A tyrosine on one helix of a DUF982 domain-containing protein from Mesorhizobium lay at the heart of the site examined here, where all three complementarity-determining regions (CDRs) of a designed nanobody converged on it. The structures and the changes in binding described below are predictions of a computational model, not experimental observations.

The target had the sequence MHWFDRVSVREIATGQTRGVNSVEAAIEEMQTWPKVGPKLRAAYPVCYGVVAGEEGFTVEQARAAFVAAAKEAKVLRAE

The starting nanobody had the sequence DVQLVESGGGLVQPGGSLRLSCAASGFTSGIAQESWFRQAPGKEREFIGAIIFRAGTTYYAVSEKGRFTISRDNSKNTLYLQMNSLRPEDTAVYYCAASTRIPPYLKPEGFPYWGQGTLVTVSS

The predicted pose of the binder on its target:
């Protein structure tokens, strides 16, 4: 698991807040969002780069990409 | 009834090119992600690259960036792997794999559906 500081999002299915704490959980959560925009598309390669252990990809980059995608999807919530 | 069938393998000289196909059928839930893997003798299955259907995004293993291209013809429900500048170390059985969910890992256990494989031999 590639852990990062929690990002709180609105879970689509329930309307409730979900805490996302890993790159793996971010990949699973992003697939539930109904619209696909440029931030969501860009987040997948960054997240997979981290999970695969590629040089030049950090957990912090994946977290930032997830936050940007969550803002785009209008599901990001305050901590 | 879910099937993935690879084709297009064969013998090719170093520096050559080859295009592999993977025909998919029987996916009533819809495919979320398709991937190519390969397995050389004595090695574990190695991820080559993936296409994520809803995002239209491709992702490649670092070692394969620039030589291999993944594409899909949705009208034929067929995935392609274009391999250029082939080397003897590319010799392997090539597999396509599919999932109805986007897996968090690009490892064999993230893909429930597999083809039988097609052999690619790169030799003089």
């Amino acid at each position: 698991m590639h852990w990062f500081d929690r990002v709180s999002v609105r879970e689509i299915a329930t309307g409730q807040t979900r805490g996302v704490n890993s790159v793996e959980a971010a990949i699973e959560e992003m697939q539930t969002w109904p619209k696909v925009g440029p931030k969501l598309r860009a987040a997948y390669p960054v997240c997979y780069g981290v999970v695969a252990g590629e040089e030049g990809f950090t957990v912090e980059q994946a977290r930032a990409a997830f936050v940007a995608a969550a803002k785009e999807a209008k599901v990001l919530r305050a901590e | 009834d879910v099937q993935l069938v690879e084709s297009g393998g064969g013998l090719v000289q170093p520096g050559g090119s080859l295009r592999l196909s993977c025909a998919a059928s029987g996916f009533t839930s819809g495919i979320a992600q398709e991937s190519w893997f390969r397995q050389a003798p004595g090695k574990e299955r190695e991820f080559i690259g993936a296409i994520i259907f809803r995002a239209g995004t491709t992702y490649y293993a670092v070692s394969e960036k620039g030589r291999f291209t993944i594409s899909r013809d949705n009208s034929k429900n067929t995935l392609y792997l274009q391999m250029n500048s082939l080397r003897p170390e590319d010799t392997a059985v090539y597999y396509c794999a599919a999932s109805t969910r986007i897996p968090p890992y690009l490892k064999p256990e993230g893909f429930p559906y597999w083809g039988q494989g097609t052999l690619v031999t790169v030799s003089s």

Residues are numbered sequentially along each chain, not by an antibody scheme. The target's central tyrosine, Tyr48, formed hydrogen bonds with the nanobody's Gln33 and the backbone of Pro103, and was bordered by its Ile52, Tyr59 and Leu106. CDR2 also covered target Tyr44 and Pro45, CDR3 reached target Glu24 and Gln31, and the framework residues Val62 and Lys65 met target Glu54. All edits were made in the nanobody, and each mutant was compared with the best design up to that point, called the template.

The first mutant, I52F, altered a CDR2 isoleucine that rested against target Tyr44 and Tyr48. It was predicted to bind worse. The phenylalanine touched the same tyrosines, while in CDR3 Ile102 gained contact with target Tyr48 and Tyr105 lost target Val51. The larger ring may have shifted the way the neighbouring loop was seated.

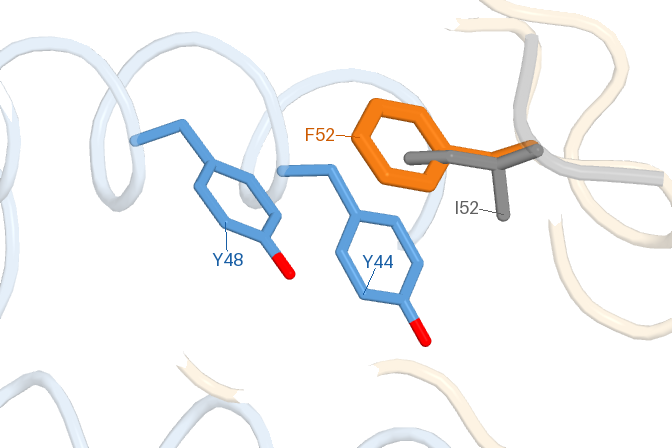
I52F beside target Tyr44 and Tyr48, with the old side chain in gray, the new one in orange and target residues in blue. Only one of the repeated predictions is pictured each time, with dashes for its possible hydrogen bonds; the text counts only contacts that most of the models share.

I52V shortened the same isoleucine and was paired with P104Y, at a CDR3 proline that touched target Glu24. This mutant came out far behind in the prediction, and the model could not place it reliably on the target. There were thus no new contacts to interpret, and the effects of the two edits could not be separated.

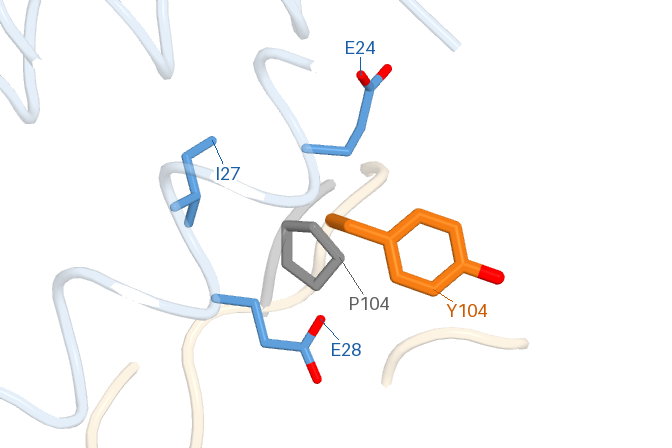
P104Y with target Glu24, Ile27 and Glu28.

G56D replaced a CDR2 glycine that had no consistent contact with the target. The mutant was predicted to bind better and became the template. The aspartate had no consistent partner either, so direct contacts did not explain the gain. It may have restrained the loop, or offered a favourable charge in the vicinity of target Arg41.

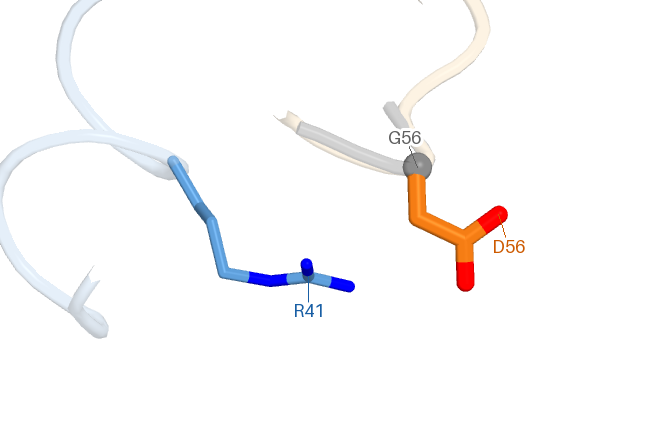
G56D with target Arg41.

P104N and L106F were then combined in CDR3, where the template's proline lay against target Glu24 and Glu28 and its leucine against target Tyr48. Predicted binding was far worse, and no dependable arrangement of the complex emerged. A loop loosened by the loss of proline, crowding by the phenylalanine, or both could have been responsible.

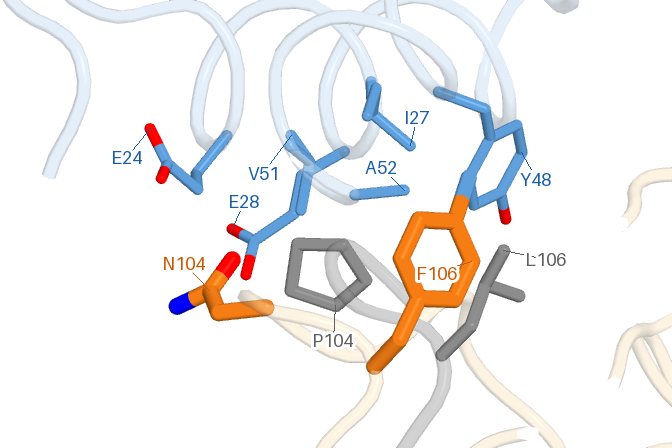
P104N and L106F with target Glu24, Ile27, Glu28, Tyr48, Val51 and Ala52.

I102Q changed a CDR3 isoleucine that contacted target Gln31 and Tyr44 and hydrogen-bonded to that glutamine through its backbone. The prediction put this mutant far behind the template. The new residue kept the backbone bond, touched target Ile27 and hydrogen-bonded to Tyr48, but no longer met Tyr44. The added polar bond was probably poor compensation for hydrophobic contact, since an amide must shed water to enter an interface.

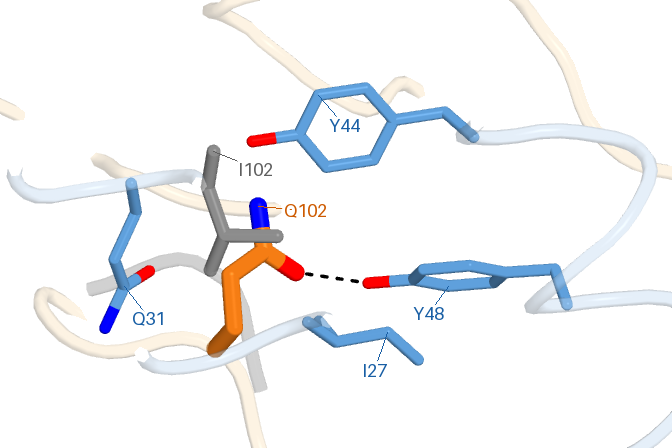
I102Q with target Ile27, Gln31, Tyr44 and Tyr48.

P104Y was next made alone, replacing the proline that sat against target Glu24 and Glu28. The mutant was predicted to bind far worse, even though the tyrosine retained both glutamates and also reached target Ile27. Proline restricts the backbone as no other residue does, and its value here probably lay in shaping CDR3 more than in the surface it covered.

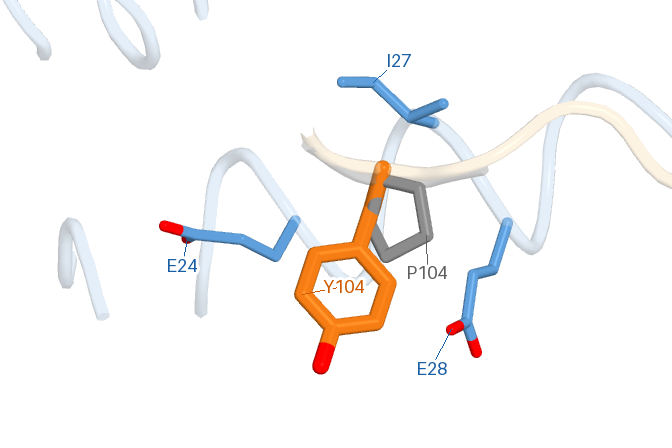
P104Y alongside target Glu24, Ile27 and Glu28.

A55D and Y59V both fell in CDR2. The alanine had touched target Tyr44, while the tyrosine had stretched across target Pro45, Tyr48 and Gly49 and hydrogen-bonded to Glu54. The pair came out far behind in the prediction. Asp55 instead met target Val36 and Arg41, without forming a salt bridge, and Val59 reached only Tyr48. Losing the broad aromatic surface was a plausible cause, although the new charge may have contributed.

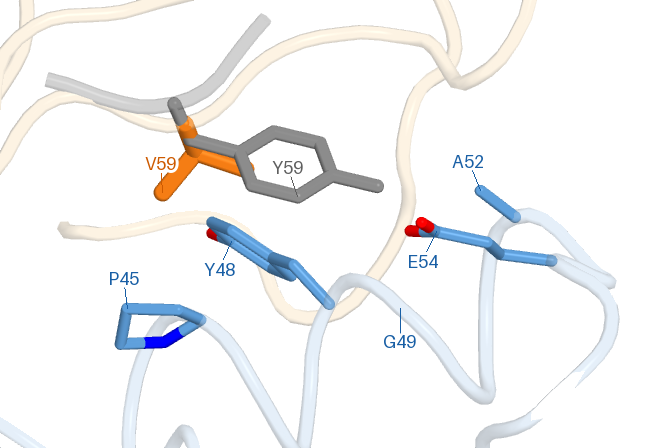
Y59V with target Pro45, Tyr48, Gly49, Ala52 and Glu54.

L106V shortened the CDR3 leucine that leaned on target Tyr48. This mutant was predicted to bind far worse. The valine still touched Tyr48 and added target Ala52, and the nanobody's Tyr59 gained a hydrogen bond to the Tyr48 backbone, so the contacts offered no clear explanation. Valine branches closer to the main chain than leucine does, which may have suited the loop or the fit against the ring less well.

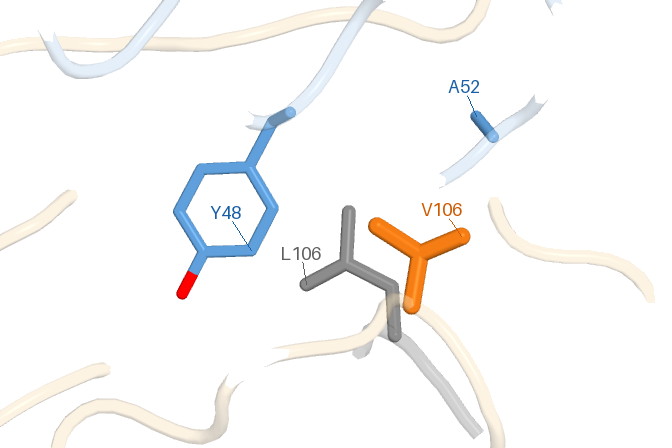
L106V with target Tyr48 and Ala52.

Q33M exchanged the CDR1 glutamine that hydrogen-bonded to target Tyr48 for a nonpolar residue of similar length. The mutant came out ahead in the prediction, and Q33M joined G56D in the template. Methionine lay against Tyr48, and the nanobody's Tyr105 recovered a hydrogen bond to target Glu24 that had been present in the starting design. A flexible hydrophobic chain apparently suited this side of the ring better than an amide did.

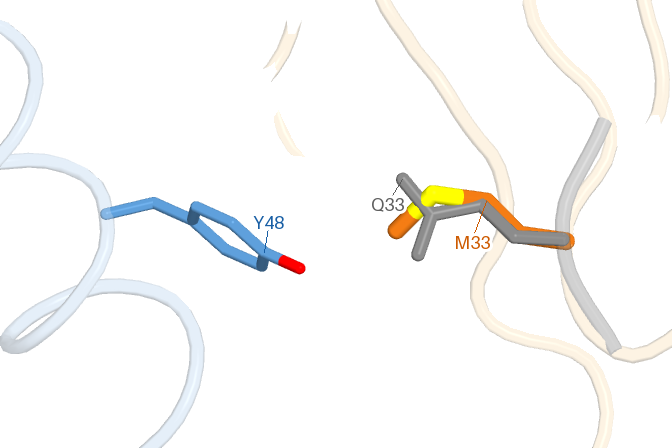
Q33M with target Tyr48.

Y59F and Y105L altered two tyrosines at once. In the template, Tyr59 touched target Pro45 and Tyr48 and hydrogen-bonded to Glu54, while Tyr105 touched target Val51 and hydrogen-bonded to Glu24. Predicted binding was worse. Phe59 kept only Tyr48, and Leu105 merely grazed its former partners. Although the backbone of framework Val62 gained a bond to target Glu54, both edited positions had lost polar and surface contacts, and either could have accounted for the decline.

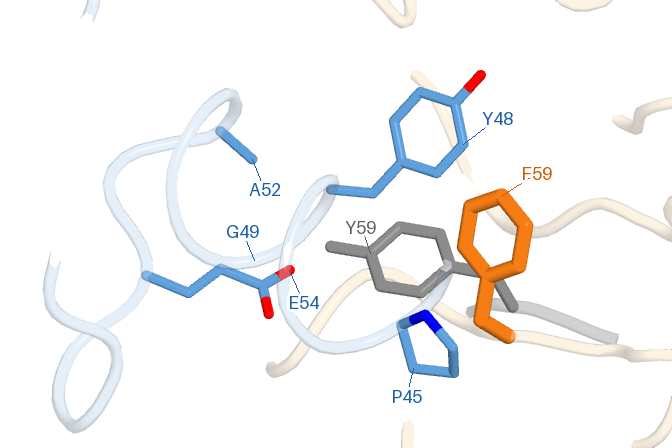
Y59F with target Pro45, Tyr48, Gly49, Ala52 and Glu54.

T57Y, at a CDR2 threonine resting on target Pro45, was combined with P104Y, at the proline beside target Glu24. The mutant fell far behind in the prediction. Tyr57 added target Tyr44 and Tyr104 added target Ile27, but the nanobody's Tyr59 lost Pro45 and its Tyr105 lost the bond to Glu24. P104Y alone had been very costly in an earlier template, so little could be concluded about T57Y.

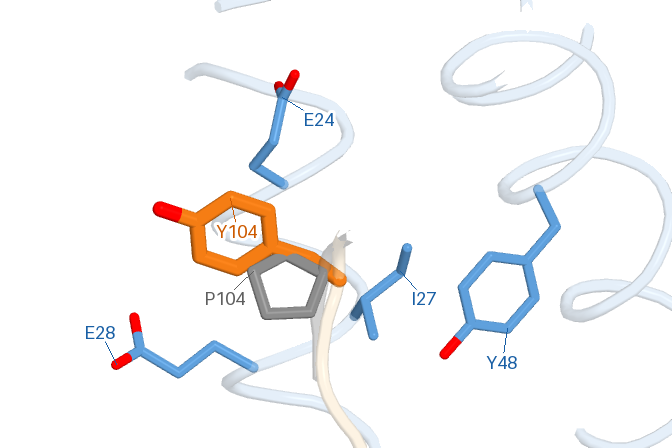
P104Y with target Glu24, Ile27, Glu28 and Tyr48.

T57V changed the same threonine over target Pro45 and came with G110S, at a CDR3 glycine with no regular partner on the target. This mutant was predicted to bind better, and both edits were carried forward. Val57 touched target Arg41 as well as Pro45, whereas Ser110 made no lasting contact. Nearby, Ile52 lost target Tyr48 and Ala55 no longer rested against Arg41. Replacing a hydroxyl with a methyl group may have improved the fit on the nonpolar proline, but an effect of the serine on CDR3 could not be excluded.

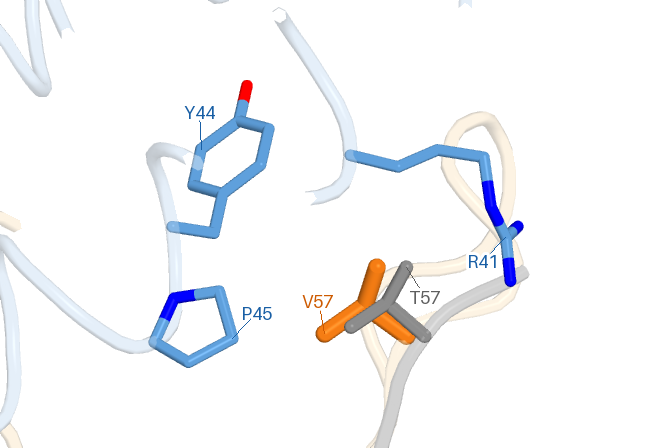
T57V with target Arg41, Tyr44 and Pro45.

Y59R and L106W changed two residues flanking target Tyr48. The tyrosine had also touched target Gly49 and hydrogen-bonded to Glu54 and the Tyr48 backbone. The prediction placed the mutant far behind. Arg59 formed a salt bridge with Glu54 and Trp106 a hydrogen bond with Tyr48, yet position 59 lost its bond to the target backbone and the nanobody's Met33 lost contact with Tyr48. The long or bulky replacements probably disturbed the close fit around that ring, though neither could be singled out.

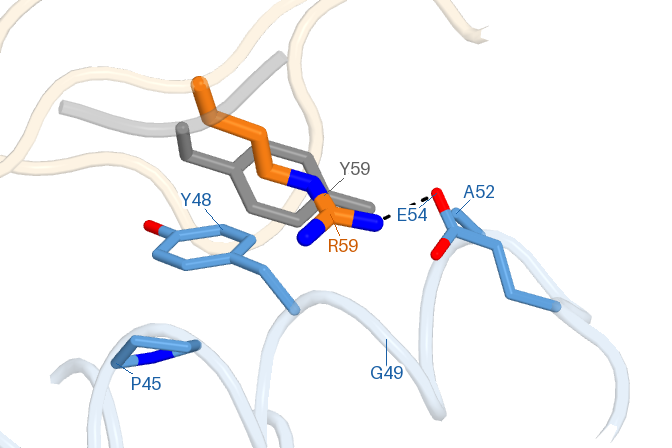
Y59R with target Pro45, Tyr48, Gly49, Ala52 and Glu54.

A55V enlarged the alanine that touched target Tyr44 and bonded through its backbone to target Arg41. Predicted binding was essentially unchanged, and the template was retained. The valine preserved both interactions and also reached target Val36 and Leu40, which suggested that there was room for a slightly larger group but little reward for filling it.

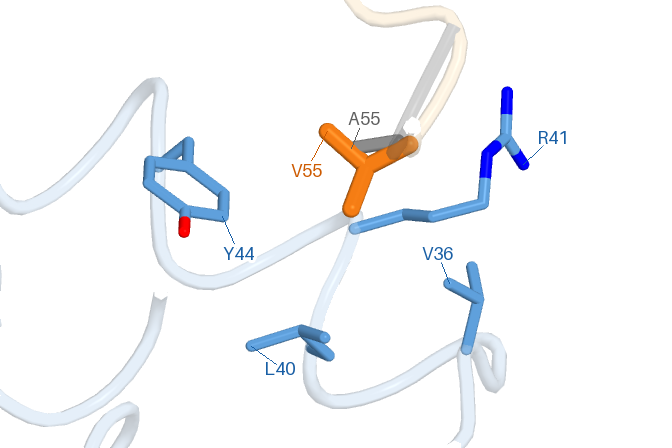
A55V with target Val36, Leu40, Arg41 and Tyr44.

R54S removed a CDR2 arginine that lay against target Val36 and hydrogen-bonded to the backbone of target Gln31, Trp33 and Pro34. The mutant came out about level in the prediction and was not adopted. Serine made none of those bonds and only brushed Val36. The arginine's bonds may have returned little more than the cost of desolvating and ordering so long a side chain.

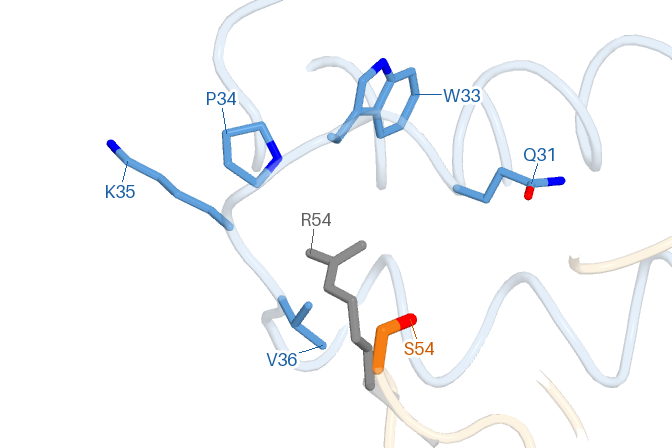
R54S with target Gln31, Trp33, Pro34, Lys35 and Val36.

P104L put an aliphatic side chain in place of the proline next to target Glu24 and Glu28. It was predicted to bind far worse. The leucine touched Glu24 and Ile27, while the nanobody lost the hydrogen bonds from Tyr105 to Glu24 and from Tyr59 to the Tyr48 backbone, along with the salt bridge from Lys65 to target Glu54. Such scattered losses, together with the result for P104Y, suggested that the compact, rigid proline helped to seat the whole nanobody.

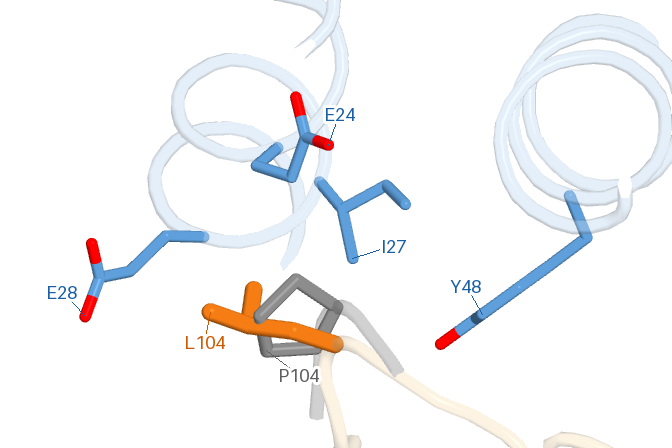
P104L with target Glu24, Ile27, Glu28 and Tyr48.

Y105H substituted a smaller ring for the CDR3 tyrosine that contacted target Glu24 and Val51 and hydrogen-bonded to the glutamate. The mutant was predicted to bind about as well as the template, which stayed in place. Histidine touched both residues without making the bond, implying that contact by a ring was sufficient here.

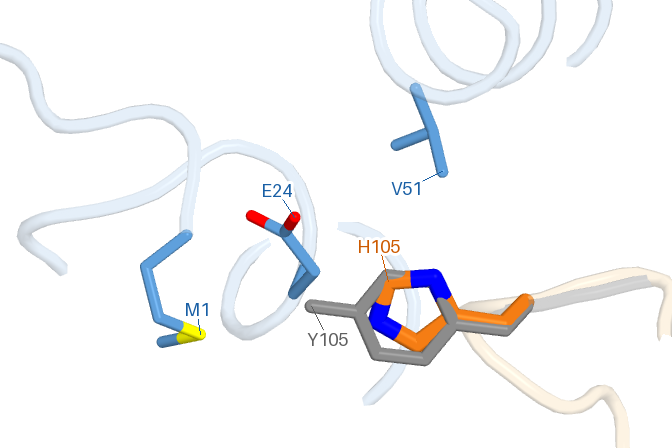
Y105H with target Met1, Glu24 and Val51.

R101S replaced a CDR3 arginine that made only glancing contact with target Gln31. The prediction showed no appreciable difference, and the edit was not kept. The serine was similarly marginal, so neither length nor positive charge appeared to matter much at this position.

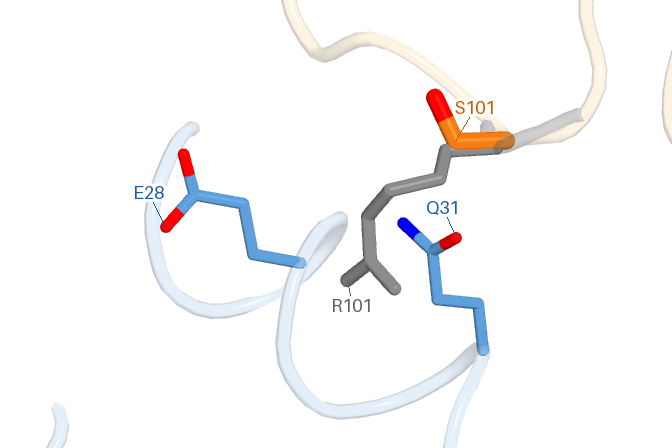
R101S with target Glu28 and Gln31.

The best design overall therefore carried Q33M, G56D, T57V and G110S. It was predicted to bind far better than the starting nanobody, and its interface was modelled with confidence. In that model, the backbones of its Ala55 and Asp56 both hydrogen-bonded to target Arg41.

Its sequence was DVQLVESGGGLVQPGGSLRLSCAASGFTSGIAMESWFRQAPGKEREFIGAIIFRADVTYYAVSEKGRFTISRDNSKNTLYLQMNSLRPEDTAVYYCAASTRIPPYLKPESFPYWGQGTLVTVSS

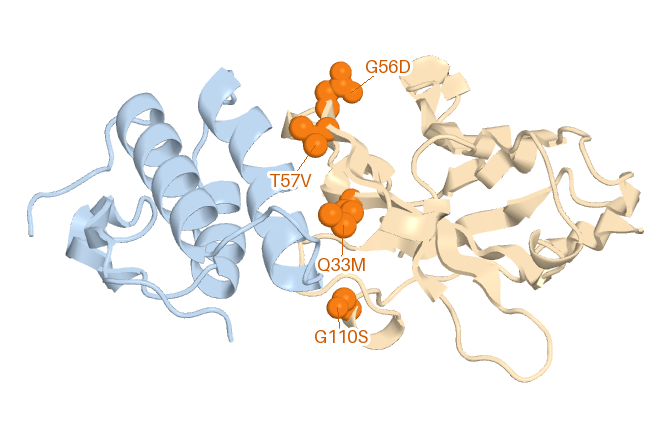
The whole final complex, with the target in pale blue, the nanobody in pale orange and the side chains that differ from the start as orange spheres.

Taken together, the predictions favoured a binder that surrounded target Tyr48 and Tyr44 with hydrophobic side chains of closely matched shape: methionine at nanobody position 33, isoleucine at 52 and 102, and leucine at 106. They strongly favoured proline at 104, against the target helix bearing Glu24 and Glu28. Tyrosine at 59, which linked target Tyr48 to Glu54, also appeared worth keeping, although it was only ever changed alongside another residue. Aspartate was preferred to glycine at 56, and valine at 57, over target Pro45, was favoured in company with serine at 110. Other nanobody positions were more permissive, with 54 and 101 accepting serine, 55 valine and 105 histidine.

The changes to avoid, on these predictions, were replacing Pro104, putting a polar amide at 102, enlarging 52 to an aromatic ring and shortening 106. Extra contacts, hydrogen bonds and salt bridges were an unreliable guide, since several mutants gained them and still came out far behind. Predicted binding seemed to depend more on the fit around the target's two tyrosines and on the shape of CDR3.